Engineer: The binder covers a mostly helical, acid-rich surface on a DUF3969 family protein from Pseudomonas. It is an antibody Fv, numbered sequentially along each chain rather than by an antibody scheme.

Target sequence: MSDIALEVKIFNADEAGRFLAMAAIGLLSSVRAGVIELDEAERLLFSPGVASVFRRKGISSVVCDLVVDCCELEDILALLPDRFDSEVVRLIDAFSEYLTVTAPLDAYSDHAKYR

Starting heavy and light chains: VH: QVQLVQSGAEVKKPGSSVKVSCKASGYGSSRISINWVRQAPGQGLEYLGIIFRRFGITNYNEKFKGRVTITADKSTSTAYMELSSLRSEDTAVYYCARRGDKESPLEGGMSVWGQGTMVTVSS VL: DVVMTQSPLSLPVTLGQPASISCRSSQSLVDDDGNQRLYWFQQRPGQSPRRLIYQASNRSSGVPDRFSGSGSGTDFTLKISRVEAEDVGVYYCMQNIEGTPTFGQGTKLEIK

Computed backbone of the complex, before any changes:
């Protein structure tokens, strides 16, 4: 029963970067809304180990650097809480800008497969 | 285990400035904030400030407003503290400190300390 | 700034006897989540400081159980149940609830 997994295969590194940017925005927005805690977002995406995997897969350095930036949010939350919300907004905006200046693959490409 | 290694002792004249380095080794060394604390001979601990290295945000003790500048170089995992317009009262050991990689920031940080850098200000 | 006041400033103790150090803050150190933002540090002669206690009462890793912290709000105490020779040094409380952290003046513990 421990062999059940959800896998998402994304075949193009640039499209994977866009997918990860969208996931990051969702996680950060959920933290802002108070519906998840920051440590849940860290377990799912915002860890140095995960960022290292992304770099090895050829994911855009812009996205990888932003993921690493998100790793410092816990220090901001603990030590400068008055700055936390504004820094989360800044990171959401940075991931959004990445999406604005990049383009999806054409409609006929394999985008993602779920298993 | 992360270690913090600081630059060597310095002797300075009043009115000059000093820049102390603090290099972190080990995993995660570039993404955890660095605190600076000083201690004059025979006296207590005095907090100088902190840098959040990924954001570049700093927060300084108001006592040192305008005289202290804390910076970081992400590529070398090195933080710097510069104190300008030195006075004899600035003679102290200067420490950098941070939390461990697996610690919660709520534990207060400063569980890992550099060896200290003696700065002597004399004419 | 939050002012941290320690007493006594000098504490001569007979080896094997208990020691108690008081720290008072100028305002409550309880944050919005109920955490007590009070920390204790030890500095042995010639060494860098070492964190002993976090959030008023939790021992840091590797700190002997003869050290304990207690208190709440504005009044905090560090106790050493049986002082050993290696406990000689200066003890500081610190807050990080508001502004930049501030330390108490220090309490110098000496063996009589």
């Amino acid at each position: 029963m421990s062999d059940i997994a959800l896998e998402v295969k994304i075949f193009n590194a640039d499209e994977a970067g866009r997918f990860l940017a969208m996931a990051a925005i969702g996680l950060l927005s959920s933290v802002r809304a108070g519906v998840i805690e920051l440590d849940e977002a860290e377990r799912l995406l915002f860890s140095p180990g995960v960022a290292s995997v992304f770099r090895r897969k050829g994911i855009s350095s812009v996205v990888c650097d932003l993921v690493v930036d998100c790793c410092e949010l816990e220090d901001i939350l603990a030590l400068l809480p008055d700055r936390f919300d504004s820094e989360v907004v800044r990171l959401i905006d940075a991931f959004s800008e990445y999406l604005t200046v990049t383009a999806p693959l054409d409609a006929y490409s394999d985008h993602a497969k779920y298993r | 285990q992360v270690q913090l290694v600081q630059s060597g002792a310095e002797v300075k004249k009043p009115g000059s400035s000093v820049k102390v380095s603090c290099k972190a080794s080990g995993y995660g060394s570039s993404r955890i904030s660095i605190n600076w604390v000083r201690q004059a001979p025979g006296q207590g601990l005095e907090y100088l400030g902190i840098i959040f290295r990924r954001f570049g945000i700093t927060n300084y003790n108001e006592k040192f407003k305008g005289r202290v500048t804390i910076t970081a170089d992400k590529s070398t995992s090195t933080a710097y503290m510069e104190l300008s317009s030195l006075r004899s009262e600035d003679t102290a050991v200067y420490y950098c400190a941070r939390r461990g990689d697996k610690e919660s920031p709520l534990e207060g940080g400063m569980s890992v300390w550099g060896q200290g850098t003696m700065v002597t200000v004399s004419s | 700034d939050v002012v941290m006041t320690q007493s006594p400033l000098s504490l001569p103790v007979t080896l094997g006897q208990p020691a108690s150090i008081s720290c008072r803050s100028s305002q409550s150190l309880v944050d919005d989540d109920g955490n007590q933002r009070l920390y204790w540090f030890q500095q042995r002669p010639g060494q860098s400081p070492r964190r002993l206690i976090y959030q008023a009462s939790n021992r840091s890793s590797g700190v002997p159980d003869r050290f304990s912290g207690s208190g709440s709000g504005t009044d905090f105490t560090l106790k050493i149940s049986r002082v050993e020779a290696e406990d000689v040094g200066v003890y500081y409380c610190m807050q990080n609830i508001e502004g930049t952290p501030t330390f108490g003046q220090g309490t110098k513990l000496e063996i009589k």

Analyst: Every structure and binding effect we discuss is a computed prediction, not a measurement.

Engineer: Heavy Arg31 rests against target Pro48, heavy Ser33 hydrogen-bonds to target Asp75, and heavy Ile57 lies against target Arg83 and Glu87. What would you expect from heavy R31H, S33F and I57R together?

Analyst: Expect much weaker binding, likely. The candidate has no reliable modelled position on the target, so contacts can't explain the loss, and no single mutation can be blamed. The start remains the working design.

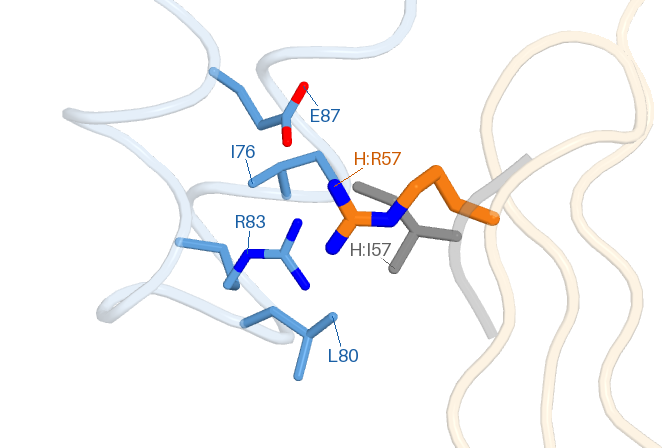
Heavy I57R overlaid on the earlier pose, with the old side chain gray, the new one orange, and target Ile76, Leu80, Arg83 and Glu87 blue. These views use one predicted model apiece and draw its polar contacts as dashes; the text follows the consensus of the predictions, so the two can differ.

Engineer: Heavy Ile50, in CDR-H2, only grazes target Leu79. Any binding penalty from I50F?

Analyst: Yes, a predicted penalty, so Ile50 stays. The candidate's placement is uncertain, but a phenyl ring may be too bulky for this spot.

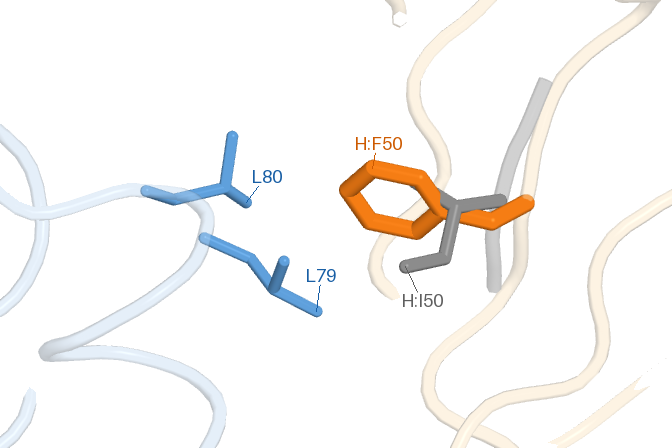
Heavy I50F with target Leu79 and Leu80.

Engineer: Heavy Arg99, in CDR-H3, forms salt bridges with target Glu74 and Asp75. Does R99Y enhance binding?

Analyst: No, it sharply reduces predicted binding, and no dependable bound arrangement emerges. The likely reason is that neutral tyrosine can't replace a positive charge beside those carboxylates. We keep Arg99.

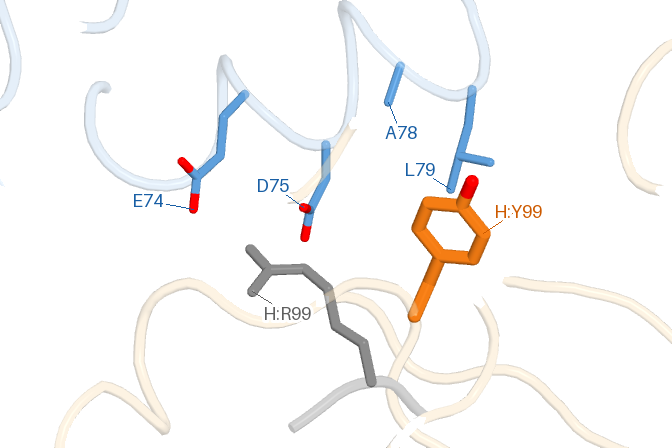
Heavy R99Y with target Glu74, Asp75, Ala78 and Leu79.

Engineer: Back to heavy Ser33 in CDR-H1, with its backbone and side-chain hydrogen bonds to target Asp75. Describe the binding consequence of S33P.

Analyst: Improvement, and the predicted gain is large. Pro33 gives up those bonds and sits against target Glu72 and Asp75. Close packing may be worth more here than serine's hydrogen bonds, which compete with water. S33P enters the working design.

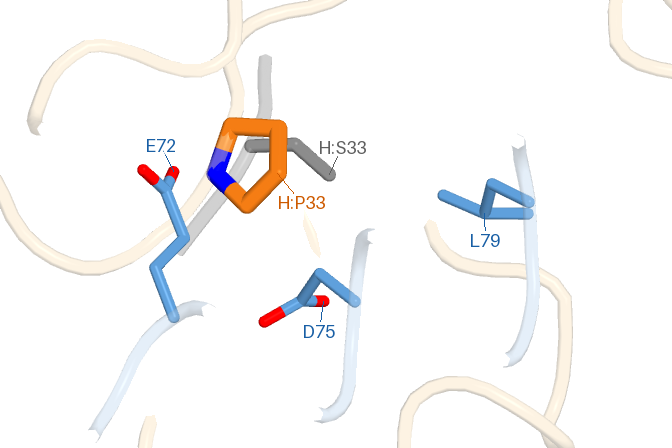
Heavy S33P with target Glu72, Asp75 and Leu79.

Engineer: Heavy Arg53, in CDR-H2, makes a backbone hydrogen bond to target Glu72. What would you expect from R53P?

Analyst: Expect roughly unchanged binding. Pro53 has no lasting contact with the target, and heavy Phe52 loses its contact with target Glu72. Proline has no backbone amide hydrogen to donate, but the lost bond seems to matter little. The working design is unchanged.

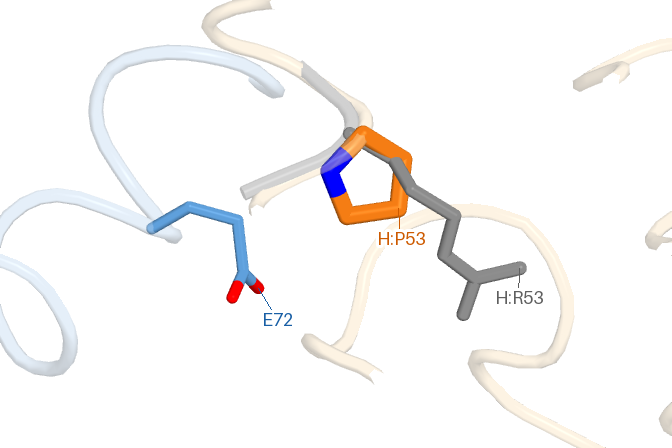
Heavy R53P with target Glu72.

Engineer: Heavy Ser30, in CDR-H1, just brushes target Glu72. Any binding penalty from S30K?

Analyst: Yes, a penalty is predicted, so Ser30 stays. Lys30 finds no stable partner on the target. The contacts don't explain the decline, but adding positive charge near an acidic surface evidently guarantees nothing.

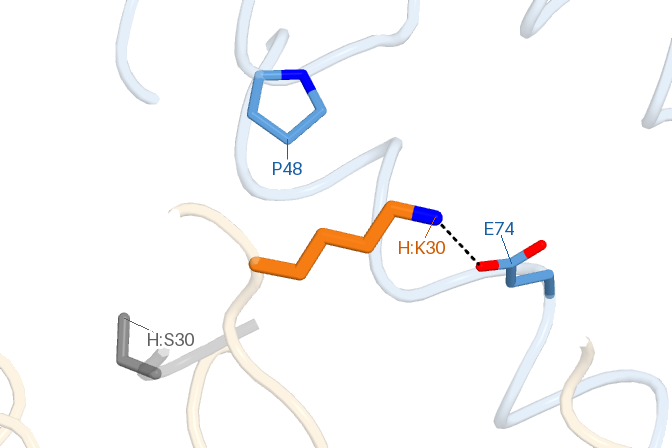
Heavy S30K, with the old binder overlaid on the new pose, and target Pro48 and Glu74.

Engineer: Heavy Arg54 forms a salt bridge with target Asp69, makes hydrogen bonds involving backbone with target Asp65 and Glu72, and lies along target Val68. Heavy Arg99 pairs with target Glu74 and Asp75, and heavy Pro105 touches both acids and target Ala78. Do heavy R54Y, R99K and P105F together enhance binding?

Analyst: No, predicted binding falls steeply, and we keep none of them. There is no trustworthy complex to inspect. Tyrosine removes a charge, lysine lacks arginine's broad hydrogen-bonding group, and phenylalanine adds bulk. Any of these could contribute.

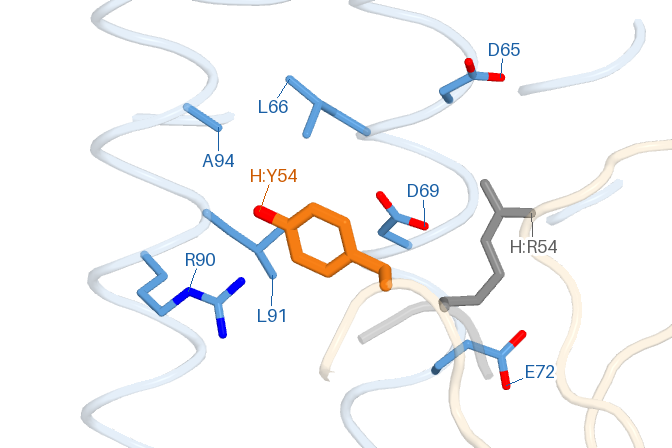
Heavy R54Y with target residues including Asp65, Asp69 and Glu72.

Engineer: Heavy Arg31, in CDR-H1, still leans on target Pro48. What is the binding consequence of R31Y?

Analyst: Improvement, as computed. Tyr31 stays against target Pro48 and also reaches Cys71, although heavy Asn59 loses contact with target Leu80. An aromatic ring probably suits that nonpolar patch better than a flexible, charged side chain. R31Y joins S33P in the working design.

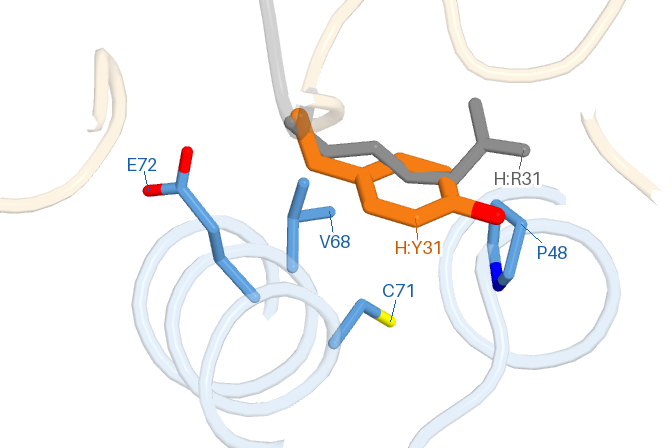
Heavy R31Y with target Pro48, Val68, Cys71 and Glu72.

Engineer: Heavy Arg53 has its backbone bond to target Glu72. Heavy Phe55 lies across target Asp69, Glu72, Leu73, Ile76 and Leu91. Light Gly99, in CDR-L3, has no consistent target contact. What would you expect from heavy R53P and F55S with light G99D?

Analyst: Expect stronger binding, probably. Heavy Ser55 makes backbone and side-chain hydrogen bonds to target Glu72, which heavy Pro53 only skims, and light Asp99 meets target Leu80. Elsewhere, heavy Tyr31 reaches target Val68, heavy Thr58 gains a backbone hydrogen bond to target Arg83, and heavy Asn59 regains target Leu80. Heavy Pro33 loses touch with target Glu72.

A small hydroxyl side chain may suit that glutamate and let the loop settle differently, but the gain can't be assigned to one mutation. All three enter the working design.

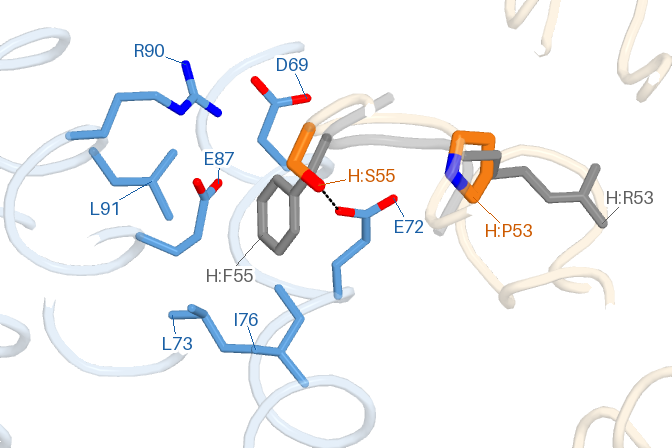
Heavy F55S and R53P with target residues including Asp69, Glu72, Leu73, Ile76 and Leu91.

Engineer: Heavy Pro53 now has only that glancing contact with target Glu72. Any binding penalty from P53K?

Analyst: None predicted, and no bonus either. Lys53 restores the backbone bond to target Glu72, while heavy Phe52 loses contact with target Leu79. Proline has now matched both arginine and lysine, suggesting that this side chain matters little. Pro53 stays.

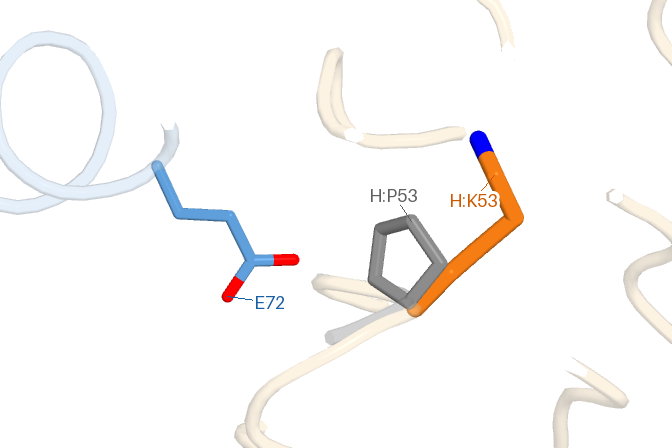
Heavy P53K with target Glu72.

Engineer: Heavy Pro105, in CDR-H3, sits against target Glu74, Asp75 and Ala78. Does P105A enhance binding?

Analyst: No, modelled binding is essentially unaltered. Ala105 still touches both acids and adds a backbone hydrogen bond to target Glu74, but loses target Ala78. These changes may offset each other. We keep Pro105.

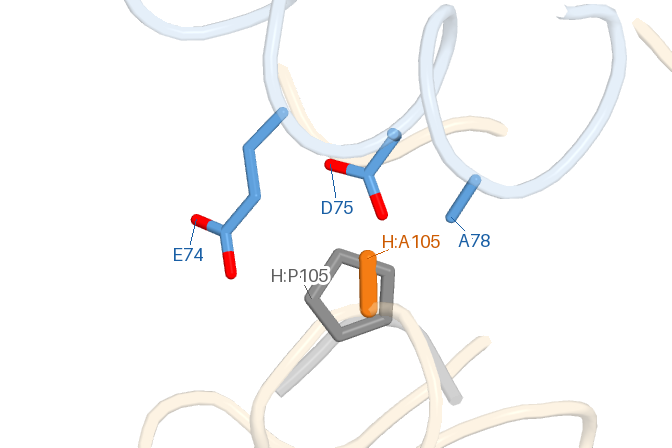
Heavy P105A with target Glu74, Asp75 and Ala78.

Engineer: Heavy Pro33 rests against target Asp75. Describe the binding consequence of P33E.

Analyst: None, or nearly none, is predicted. Glu33 lies against target Asp75 and Leu79, but brings its negative charge close to that aspartate, and heavy Arg99 loses its salt bridge to target Glu74. Extra packing may balance the electrostatic cost. Since glutamate holds level, proline's rigidity doesn't appear essential. The working design retains Pro33.

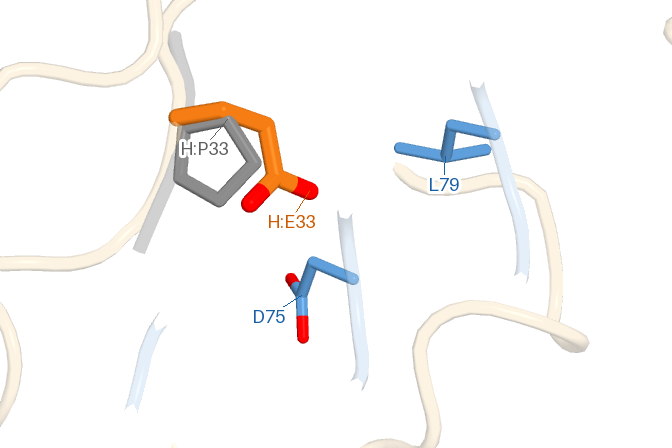
Heavy P33E with target Asp75 and Leu79.

Engineer: Heavy Ile50 still makes only faint contact with target Leu79. What would you expect from I50V?

Analyst: Expect about the same binding. The shorter valine has no persistent target contact, so that faint touch probably contributes little. Taken with I50F, this suggests the position tolerates trimming better than added bulk. Ile50 stays.

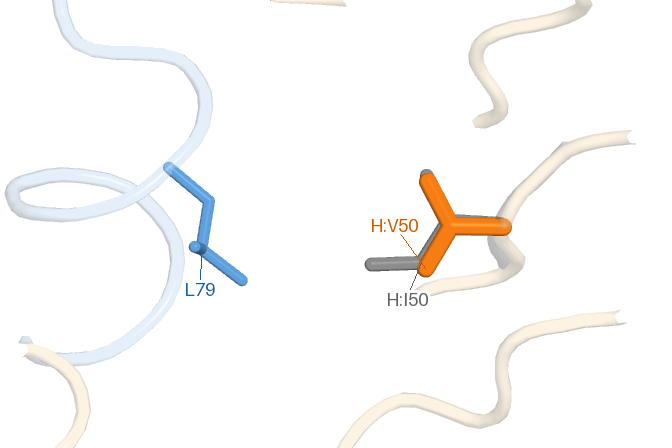
Heavy I50V with target Leu79.

Engineer: Heavy Tyr27, in CDR-H1, lies against target Pro48. Any binding penalty from Y27M?

Analyst: The prediction shows neither penalty nor bonus. Met27 doesn't hold a contact with the target, so the tyrosine's contribution seems dispensable, perhaps because heavy Tyr31 also covers target Pro48. We keep Tyr27.

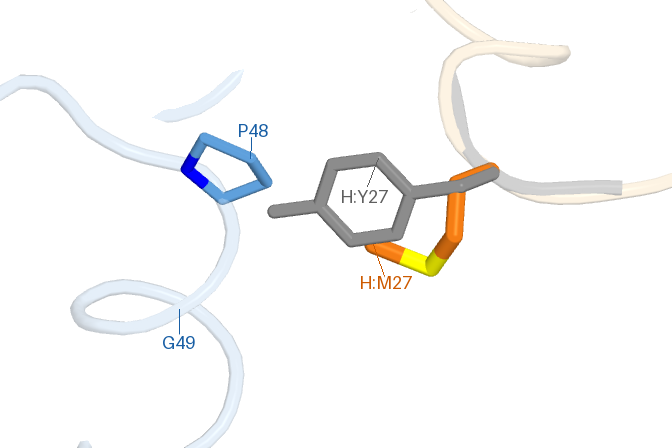
Heavy Y27M with target Pro48 and Gly49.

Engineer: Which candidate ranks best overall?

Analyst: The one carrying heavy R31Y, S33P, R53P and F55S with light G99D. Its predicted binding is far better than the start's, and its interface is modelled with confidence.

Its sequences: VH: QVQLVQSGAEVKKPGSSVKVSCKASGYGSSYIPINWVRQAPGQGLEYLGIIFPRSGITNYNEKFKGRVTITADKSTSTAYMELSSLRSEDTAVYYCARRGDKESPLEGGMSVWGQGTMVTVSS VL: DVVMTQSPLSLPVTLGQPASISCRSSQSLVDDDGNQRLYWFQQRPGQSPRRLIYQASNRSSGVPDRFSGSGSGTDFTLKISRVEAEDVGVYYCMQNIEDTPTFGQGTKLEIK

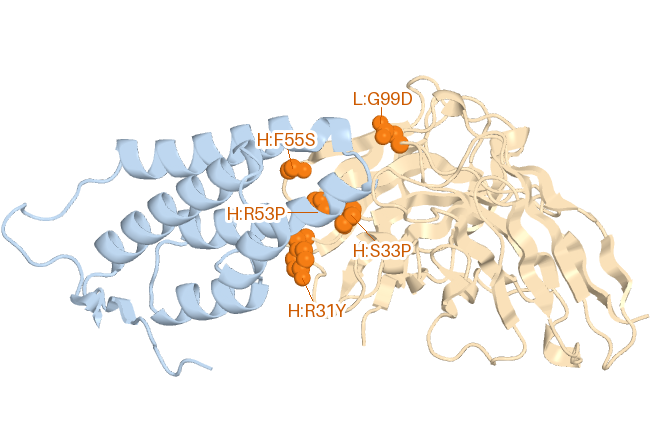
The whole final complex, with the target pale blue, the binder pale orange, and side chains that differ from the start as orange spheres.

Engineer: So what does this target want from a binder?

Analyst: The predictions favor positive charge placed directly against its acids: heavy Arg99 at target Glu74 and Asp75, and probably heavy Arg54 at target Asp69, though that arginine is never changed alone. They also favor a side chain at heavy 33 that fits against target Asp75, as proline does, and an aromatic tyrosine at heavy 31 over target Pro48 and Cys71.

In the modelled complex, heavy Phe52 covers the nonpolar patch of target Ile76, Leu79 and Leu80, while heavy Pro105, heavy Leu106 and light Arg37 meet target Ala78. Small, polar heavy Ser55 at target Glu72 and light Asp99 at target Leu80 are supported only as a set with heavy Pro53.

Heavy positions 27, 53 and 105 tolerate the single mutations tried. The predictions argue against removing the charge at heavy 99, putting a bulky ring at heavy 50, or adding a lysine with no partner at heavy 30.